Engineer: A phenylalanine sits amid the strands of this site on ATP synthase epsilon chain, from Bacteria candidate phyla. The binder is a 65-residue minibinder.

Target: MRLKIHTVHGMVFDGQVEKVELPSKVGMLCILPQHNPLTAMVIPGIVRFVPEEKKGSEFLSDTEFLFEDEKIAMAVGEGFMYTDGQAVVLFVASATVSPKTDQQVLEEMKTDLEKQIADIKASGNQEEIERAYLNLQKLTADLQLLRIKERKSGKKAG

Starting binder: SDDEDNEELFRKVYKIMKKVFEGDGDEDEVVEMLKKMSKKDLKKVLELFGGFLPPSIVELIKKAL

Predicted starting complex, target first:
């Protein structure tokens, strides 16, 4: 089946895949070929997919993707997905293919955003609160992706 | 900037999609939400995102035009 991953900044992936695993409000969804038509809301988290052998996708010739065994992993922001069983289309607010290596900067950003959320809650603006939590979830996904990258590089704990 | 405009349009579409899937909003409520958007913005949504939106949402946007 064909997977397209798109952000407001452009396309991140377009190629043939064996399966896609994506985060939704009802838990992780696994989409296989010939899945019944489905639309779902995507929450921030890690998307994983298994590219089909290894030819016919121009994105796979660029070695910037992060592999966890046979799966490509990337962090995505909130968005939506639809499938007709032949294609899966993700449209997300943001995507991280290769995280920055500075874990301390991401941890500081997360701490600052947690403090901002406390202030925003006092104002009572529900939309602003929700956006802030979605951003926090995306930072958490970026940290998770960085941990995957560090395991892949062979770094031990320390 | 164009990126900031596109992010704002995405947020409006995301809010509508959330209403469709998480709310008790019927089709009439969703069409009213779309009509509060300018026709210029609705046309931009179709131009930029129409190929990536579910067909049902594209039809609702067209009804609001």
């Amino acid at each position: 089946m064909r997977l397209k991953i798109h952000t407001v900044h452009g396309m991140v992936f377009d190629g043939q895949v064996e399966k896609v695993e994506l985060p939704s409000k009802v838990g992780m969804l696994c989409i296989l070929p010939q899945h019944n038509p489905l639309t779902a809301m995507v929450i921030p988290g890690i998307v994983r997919f298994v590219p089909e052998e290894k030819k016919g996708s121009e994105f796979l010739s660029d070695t910037e993707f992060l592999f966890e065994d046979e799966k490509i992993a990337m962090a995505v922001g909130e968005g939506f997905m639809y499938t007709d069983g032949q294609a899966v289309v993700l449209f997300v607010a943001s995507a991280t293919v290769s995280p920055k290596t500075d874990q301390q900067v991401l941890e500081e950003m997360k701490t600052d955003l947690e403090k901002q959320i406390a202030d925003i809650k006092a104002s009572g603006n529900q939309e602003e609160i929700e956006r802030a939590y979605l951003n926090l979830q995306k930072l958490t996904a970026d940290l998770q992706l960085l941990r995957i990258k560090e395991r892949k590089s062979g770094k031990k704990a320390g | 900037s164009d990126d900031e405009d596109n992010e704002e349009l995405f947020r409006k579409v995301y809010k509508i999609m959330k209403k469709v899937f998480e709310g008790d909003g019927d089709e009439d409520e969703v069409v009213e939400m779309l009509k509060k958007m300018s026709k210029k913005d609705l046309k931009k949504v179709l131009e930029l995102f129409g190929g990536f939106l579910p067909p049902s949402i594209v039809e609702l946007i067209k009804k609001a035009l």

Analyst: The structures and outcomes here are all predictions, untested by experiment. Each trial is compared with the reference, the best design so far.

Engineer: Is the binder predicted to bind better with E7Q?

Analyst: No, about the same, so the start remains the reference. This helix 1 residue trades a hydrogen bond to target H9 for packing against target V8, suggesting that its charge is dispensable.

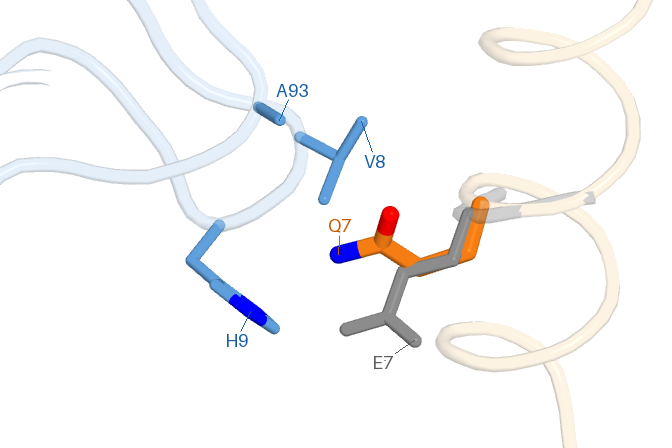
E7Q near target V8 and H9, with the old side chain gray, the new one orange and target residues blue. Throughout, dashed lines are the polar contacts of just the one model drawn; only those that persist from model to model count as bonds in the text.

Engineer: Compared with the reference, does F52W improve modelled binding?

Analyst: No, it is on a par, and F52 stays. In helix 3, phenylalanine touches target H6, V89 and F91. The larger tryptophan reaches target K4 but leaves F91, apparently an even exchange.

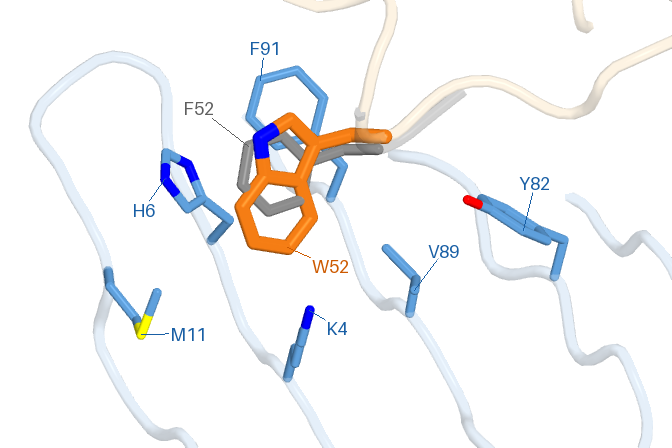
F52W near target K4, H6, V89 and F91.

Engineer: Is the R11Q/M17K/F52M variant expected to bind more tightly?

Analyst: No, predicted binding is weaker, so it is dropped. The binder sits differently, with Q11 hydrogen bonding to the target's V8 backbone and M52 meeting target G79. Position 17 gives up target M41 and F80 for a salt bridge with E78. Losing that hydrophobic packing may hurt, but no mutation is isolated.

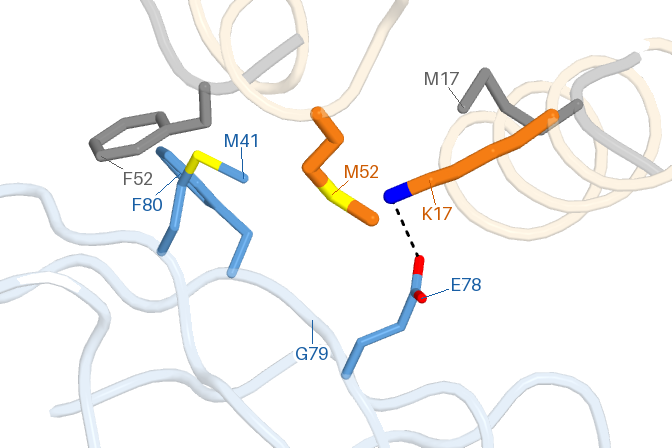
F52M and M17K near target M41, E78, G79 and F80, with the old binder overlaid on the new pose.

Engineer: Does N6S/R11L/F49E give better predicted binding?

Analyst: No, worse, and the reference stands. Binder S6 rests against target V8, while L11 removes a positive charge near target R131 but finds no stable partner. In helix 3, position 49 keeps target F91 and loses V8. Glutamate plausibly suits this nonpolar patch poorly, though the other mutations may contribute.

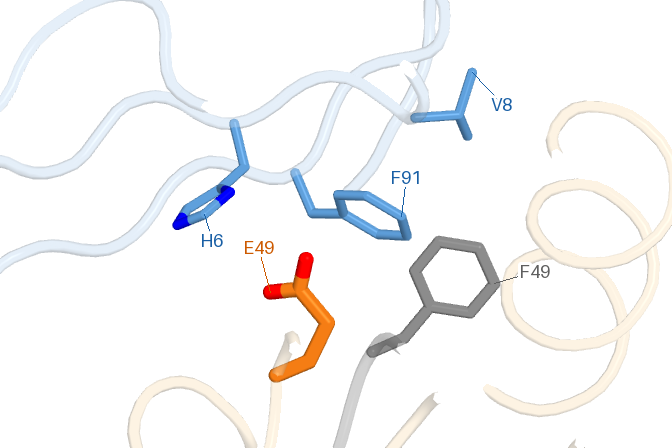
F49E near target H6, V8 and F91.

Engineer: Against the reference, does F52A improve binding?

Analyst: Yes, predicted binding improves, making this the reference. Alanine keeps target V89 and exchanges H6 and F91 for F80. Binder F10 gains target G79 and F80, and binder D3 hydrogen bonds to target H9, although binder E22 loses its packing against target K25. The smaller side chain may let helix 1 settle more snugly.

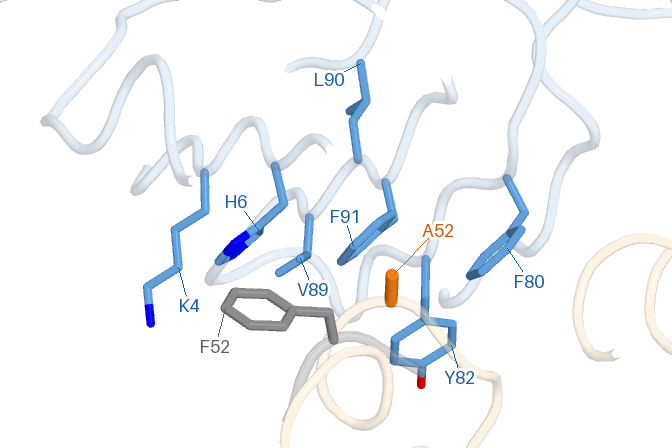
F52A near target H6, F80, V89 and F91.

Engineer: Does the N6Q/F10L/E22D variant bind more tightly?

Analyst: No, computed binding is far weaker, so it is discarded. Binder Q6 meets target V8, and D22 preserves the salt bridge with target K25. Leucine at binder position 10 loses target G79 and V92. The missing aromatic ring is a likely cause, though it is not tested alone.

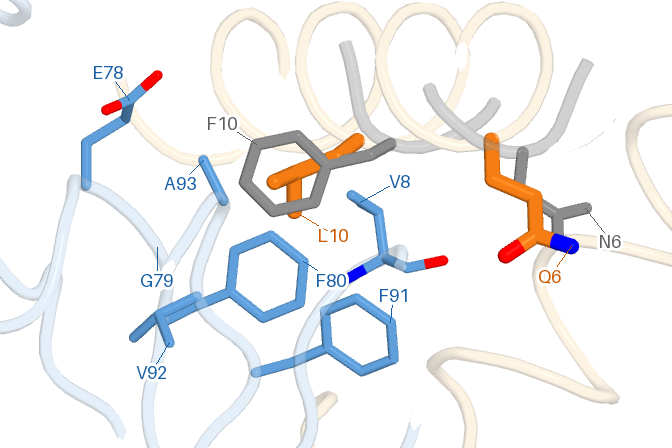
F10L and N6Q near target V8, G79, F91 and V92.

Engineer: Is binding expected to be better with F10A/F49V/G51I?

Analyst: No, far worse, and the reference holds. Beforehand, binder F10 and F49 both touch target F80 and F91, while G51 grazes target Y82 and V89. The variant cannot be placed reliably, so its contacts are unknown. Removing both rings may take away too much hydrophobic surface.

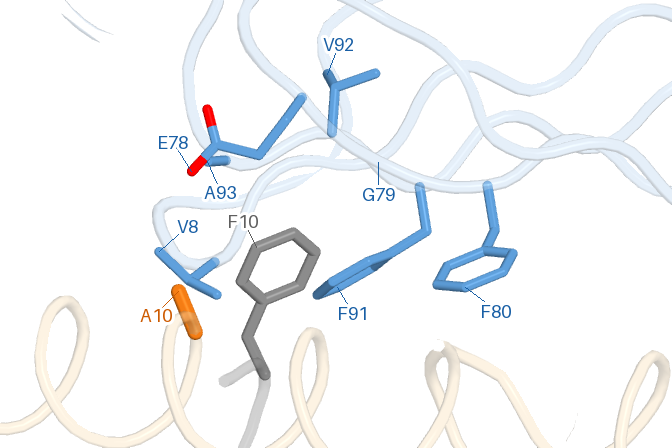
F10A with target V8, F80, F91 and A93.

Engineer: Does Y14R improve on the reference?

Analyst: Yes, modelled binding improves, and R14 is carried forward. Tyrosine in helix 1 lies against target M41, E78 and G79. Arginine keeps only E78, whose negative charge may suit it. Elsewhere, binder K18, F21 and A52 gain target M41, F80 and H6 respectively, while the losses include binder R11's salt bridge with target E78.

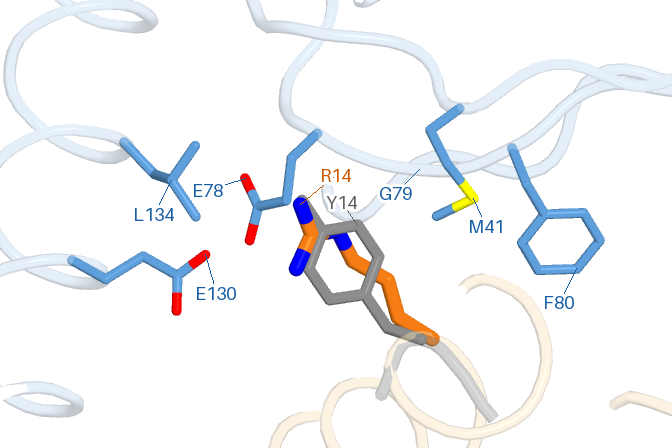
Y14R near target M41, E78 and G79.

Engineer: Is the L53K variant predicted to bind more tightly?

Analyst: No, far more weakly, so L53 stays. This loop leucine touches target F80, and its backbone hydrogen bonds to target Y82. Lysine only brushes Y82, and neighbouring binder A52 also loses its backbone bond to that residue. A charged side chain may unsettle the loop on this aromatic surface.

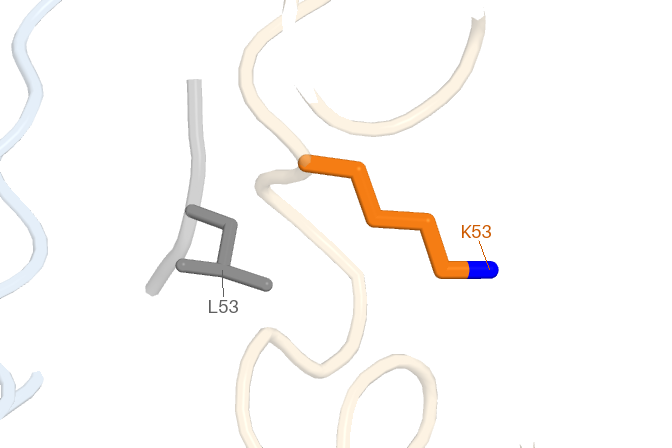
L53K, with the old binder overlaid on the new pose and no target residue near enough to draw.

Engineer: Does the binder do better with P54Y?

Analyst: No, predicted binding is far worse, and proline is kept. Proline rests against target Y82; tyrosine also reaches target T39, but the binder shifts. Proline's rigidity may matter more to this loop than extra contact does.

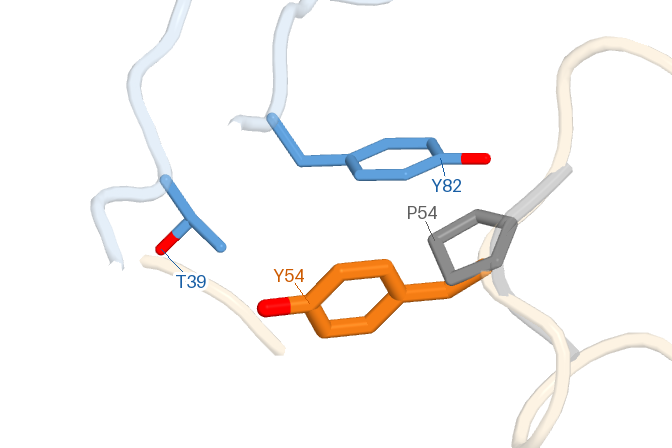
P54Y near target T39 and Y82.

Engineer: Relative to the reference, does L53M improve binding?

Analyst: No, computed binding declines sharply, so it is rejected. Methionine still touches target F80, but binder positions 52 and 53 both lose their backbone bonds to target Y82. Being hydrophobic seems insufficient here, and side-chain shape may matter too.

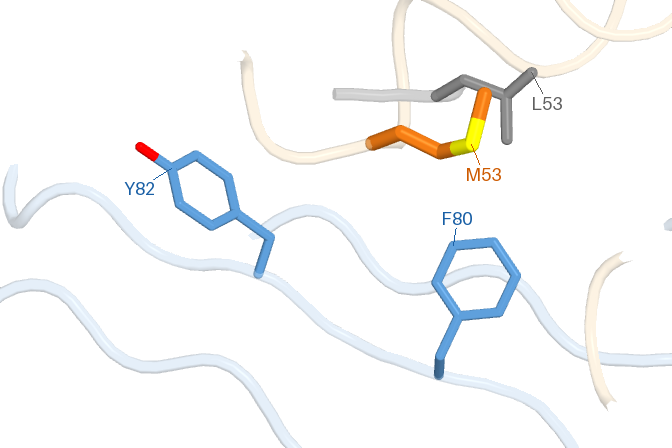
L53M near target F80 and Y82.

Engineer: Does the K18Q/F21I/L53I variant bind more tightly?

Analyst: Yes, it is predicted to, and it becomes the reference. Binder Q18 keeps target M41 while removing a positive charge near target K25, which may ease repulsion. Binder I21 retains target T39, A40 and M41 but loses F80, which binder F10 and V13 pick up. I53 only skims the target, and the loop's bonds to Y82 vanish here too, so their loss alone cannot explain the earlier declines. No single mutation can take the credit.

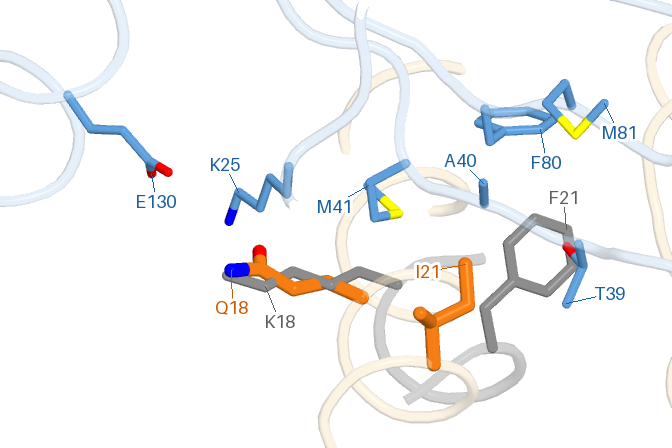
F21I and K18Q near target K25, T39, M41 and F80.

Engineer: Is modelled binding better with N6R?

Analyst: No, about the same, leaving the reference unchanged. Asparagine in helix 1 lies against target V8, whereas arginine hardly reaches it, so that contact appears to matter little.

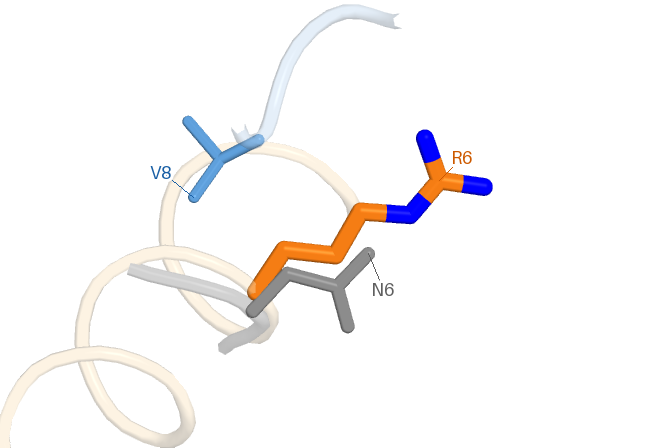
N6R near target V8.

Engineer: Does the F49V version improve on the reference?

Analyst: No, predicted binding declines greatly, and F49 stays. Valine still touches target F80 and F91, although binder N6 loses target V8 and binder R14 loses target F80. The contacts hardly explain so large a drop; valine may fill the space less fully than a ring.

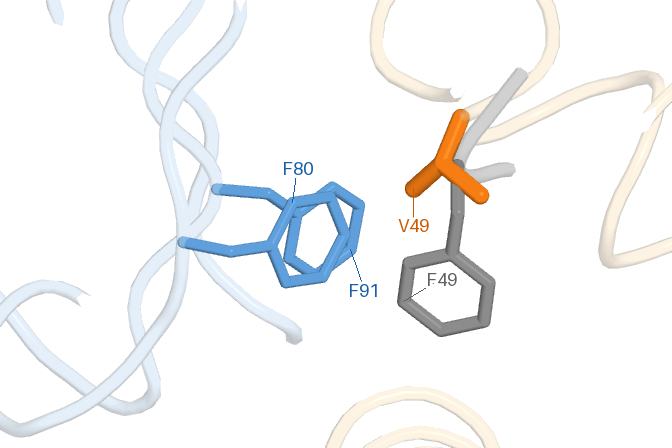
F49V near target F80 and F91.

Engineer: Is tighter binding expected from V13I?

Analyst: No, it is essentially unchanged, so valine remains. Either side chain meets target F80 from helix 1, and gains and losses elsewhere seem to cancel.

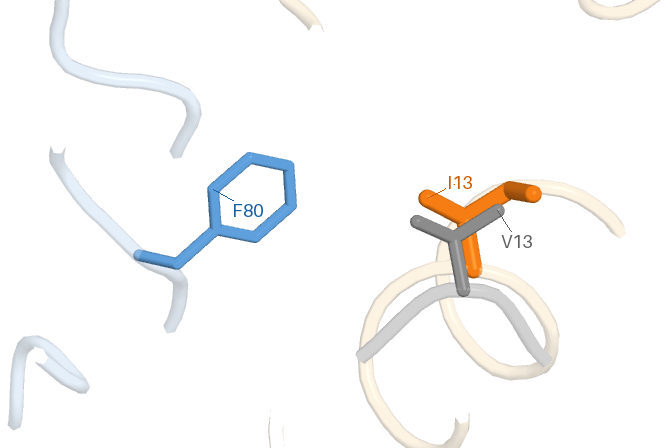
V13I near target F80.

Engineer: Does the binder bind better with N6R/G25A/F49Y?

Analyst: Yes, better in the predictions, and all three are carried forward. Binder Y49 keeps target F91, trades F80 for V8, and hydrogen bonds to the V8 backbone. Binder R6 makes only glancing contact, and loop position 25 has no lasting contact before or after. Since N6R alone changes little, tyrosine's combination of ring and hydroxyl is a plausible explanation, but its effect is not separated from G25A's.

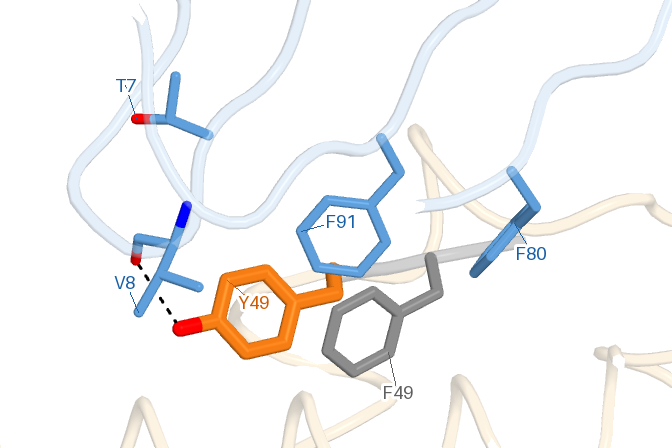
F49Y near target V8, F80 and F91.

Engineer: Compared with the reference, does R11K/A52M/P54G improve binding?

Analyst: No, modelled binding falls steeply, so the set is dropped. Binder K11 and G54 largely let go of target R131 and Y82 respectively. M52 adds target V89, but binder Y49 loses its packing and hydrogen bond with target V8. Added bulk beside a more flexible loop may displace helix 3.

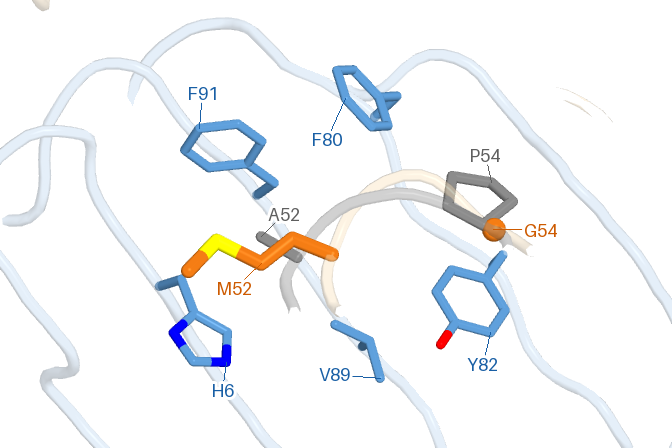
A52M and P54G near target H6, Y82, V89 and F91.

Engineer: Does the E22Y variant bind more tightly?

Analyst: No, predicted binding is essentially unchanged, and E22 stays. Its salt bridge with target K25 gives way to packing against target K25 and M41, apparently of similar worth.

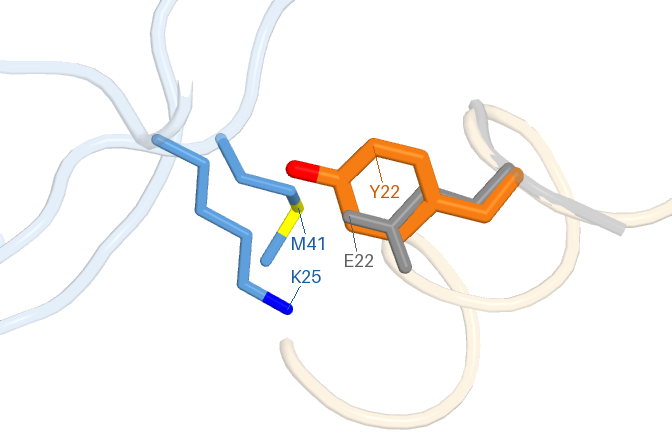
E22Y near target K25 and M41.

Engineer: Which design is best overall?

Analyst: The one carrying N6R/Y14R/K18Q/F21I/G25A/F49Y/F52A/L53I. It is predicted to bind far better than the start, with a confidently modelled interface.

Final binder: SDDEDREELFRKVRKIMQKVIEGDADEDEVVEMLKKMSKKDLKKVLELYGGAIPPSIVELIKKAL

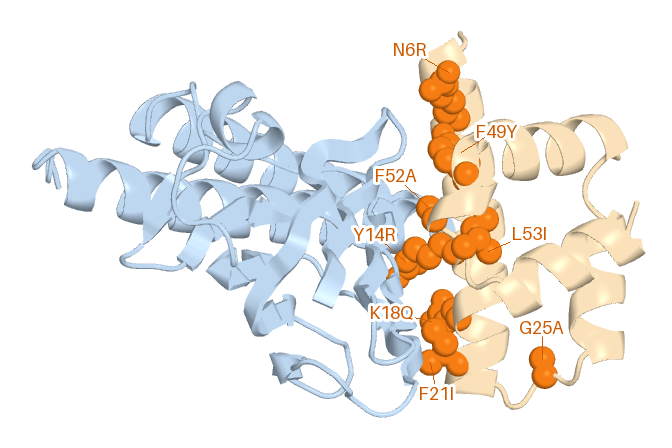
The final complex, with the target pale blue, the binder pale orange and side chains that differ from the start as orange spheres.

Engineer: What does this target want from a binder?

Analyst: The predictions favor covering its nonpolar strand surface. Aromatic binder residues F10 and Y49 meet target V8 and F91, with Y49 adding a hydrogen bond. Hydrophobic binder V13 and M17 cover target F80, and I21 covers target T39, A40 and M41. Nearby, the predictions favor binder R14 beside target E78 and, less certainly, neutral Q18 near target K25.

They also favor a small alanine at binder position 52, a branched leucine or isoleucine at 53, and proline at 54 against target Y82. They argue against valine at 49, lysine or methionine at 53, and replacing P54. On evidence from combined mutations only, they also disfavor shrinking binder F10 or putting a charge at binder position 17 or 49.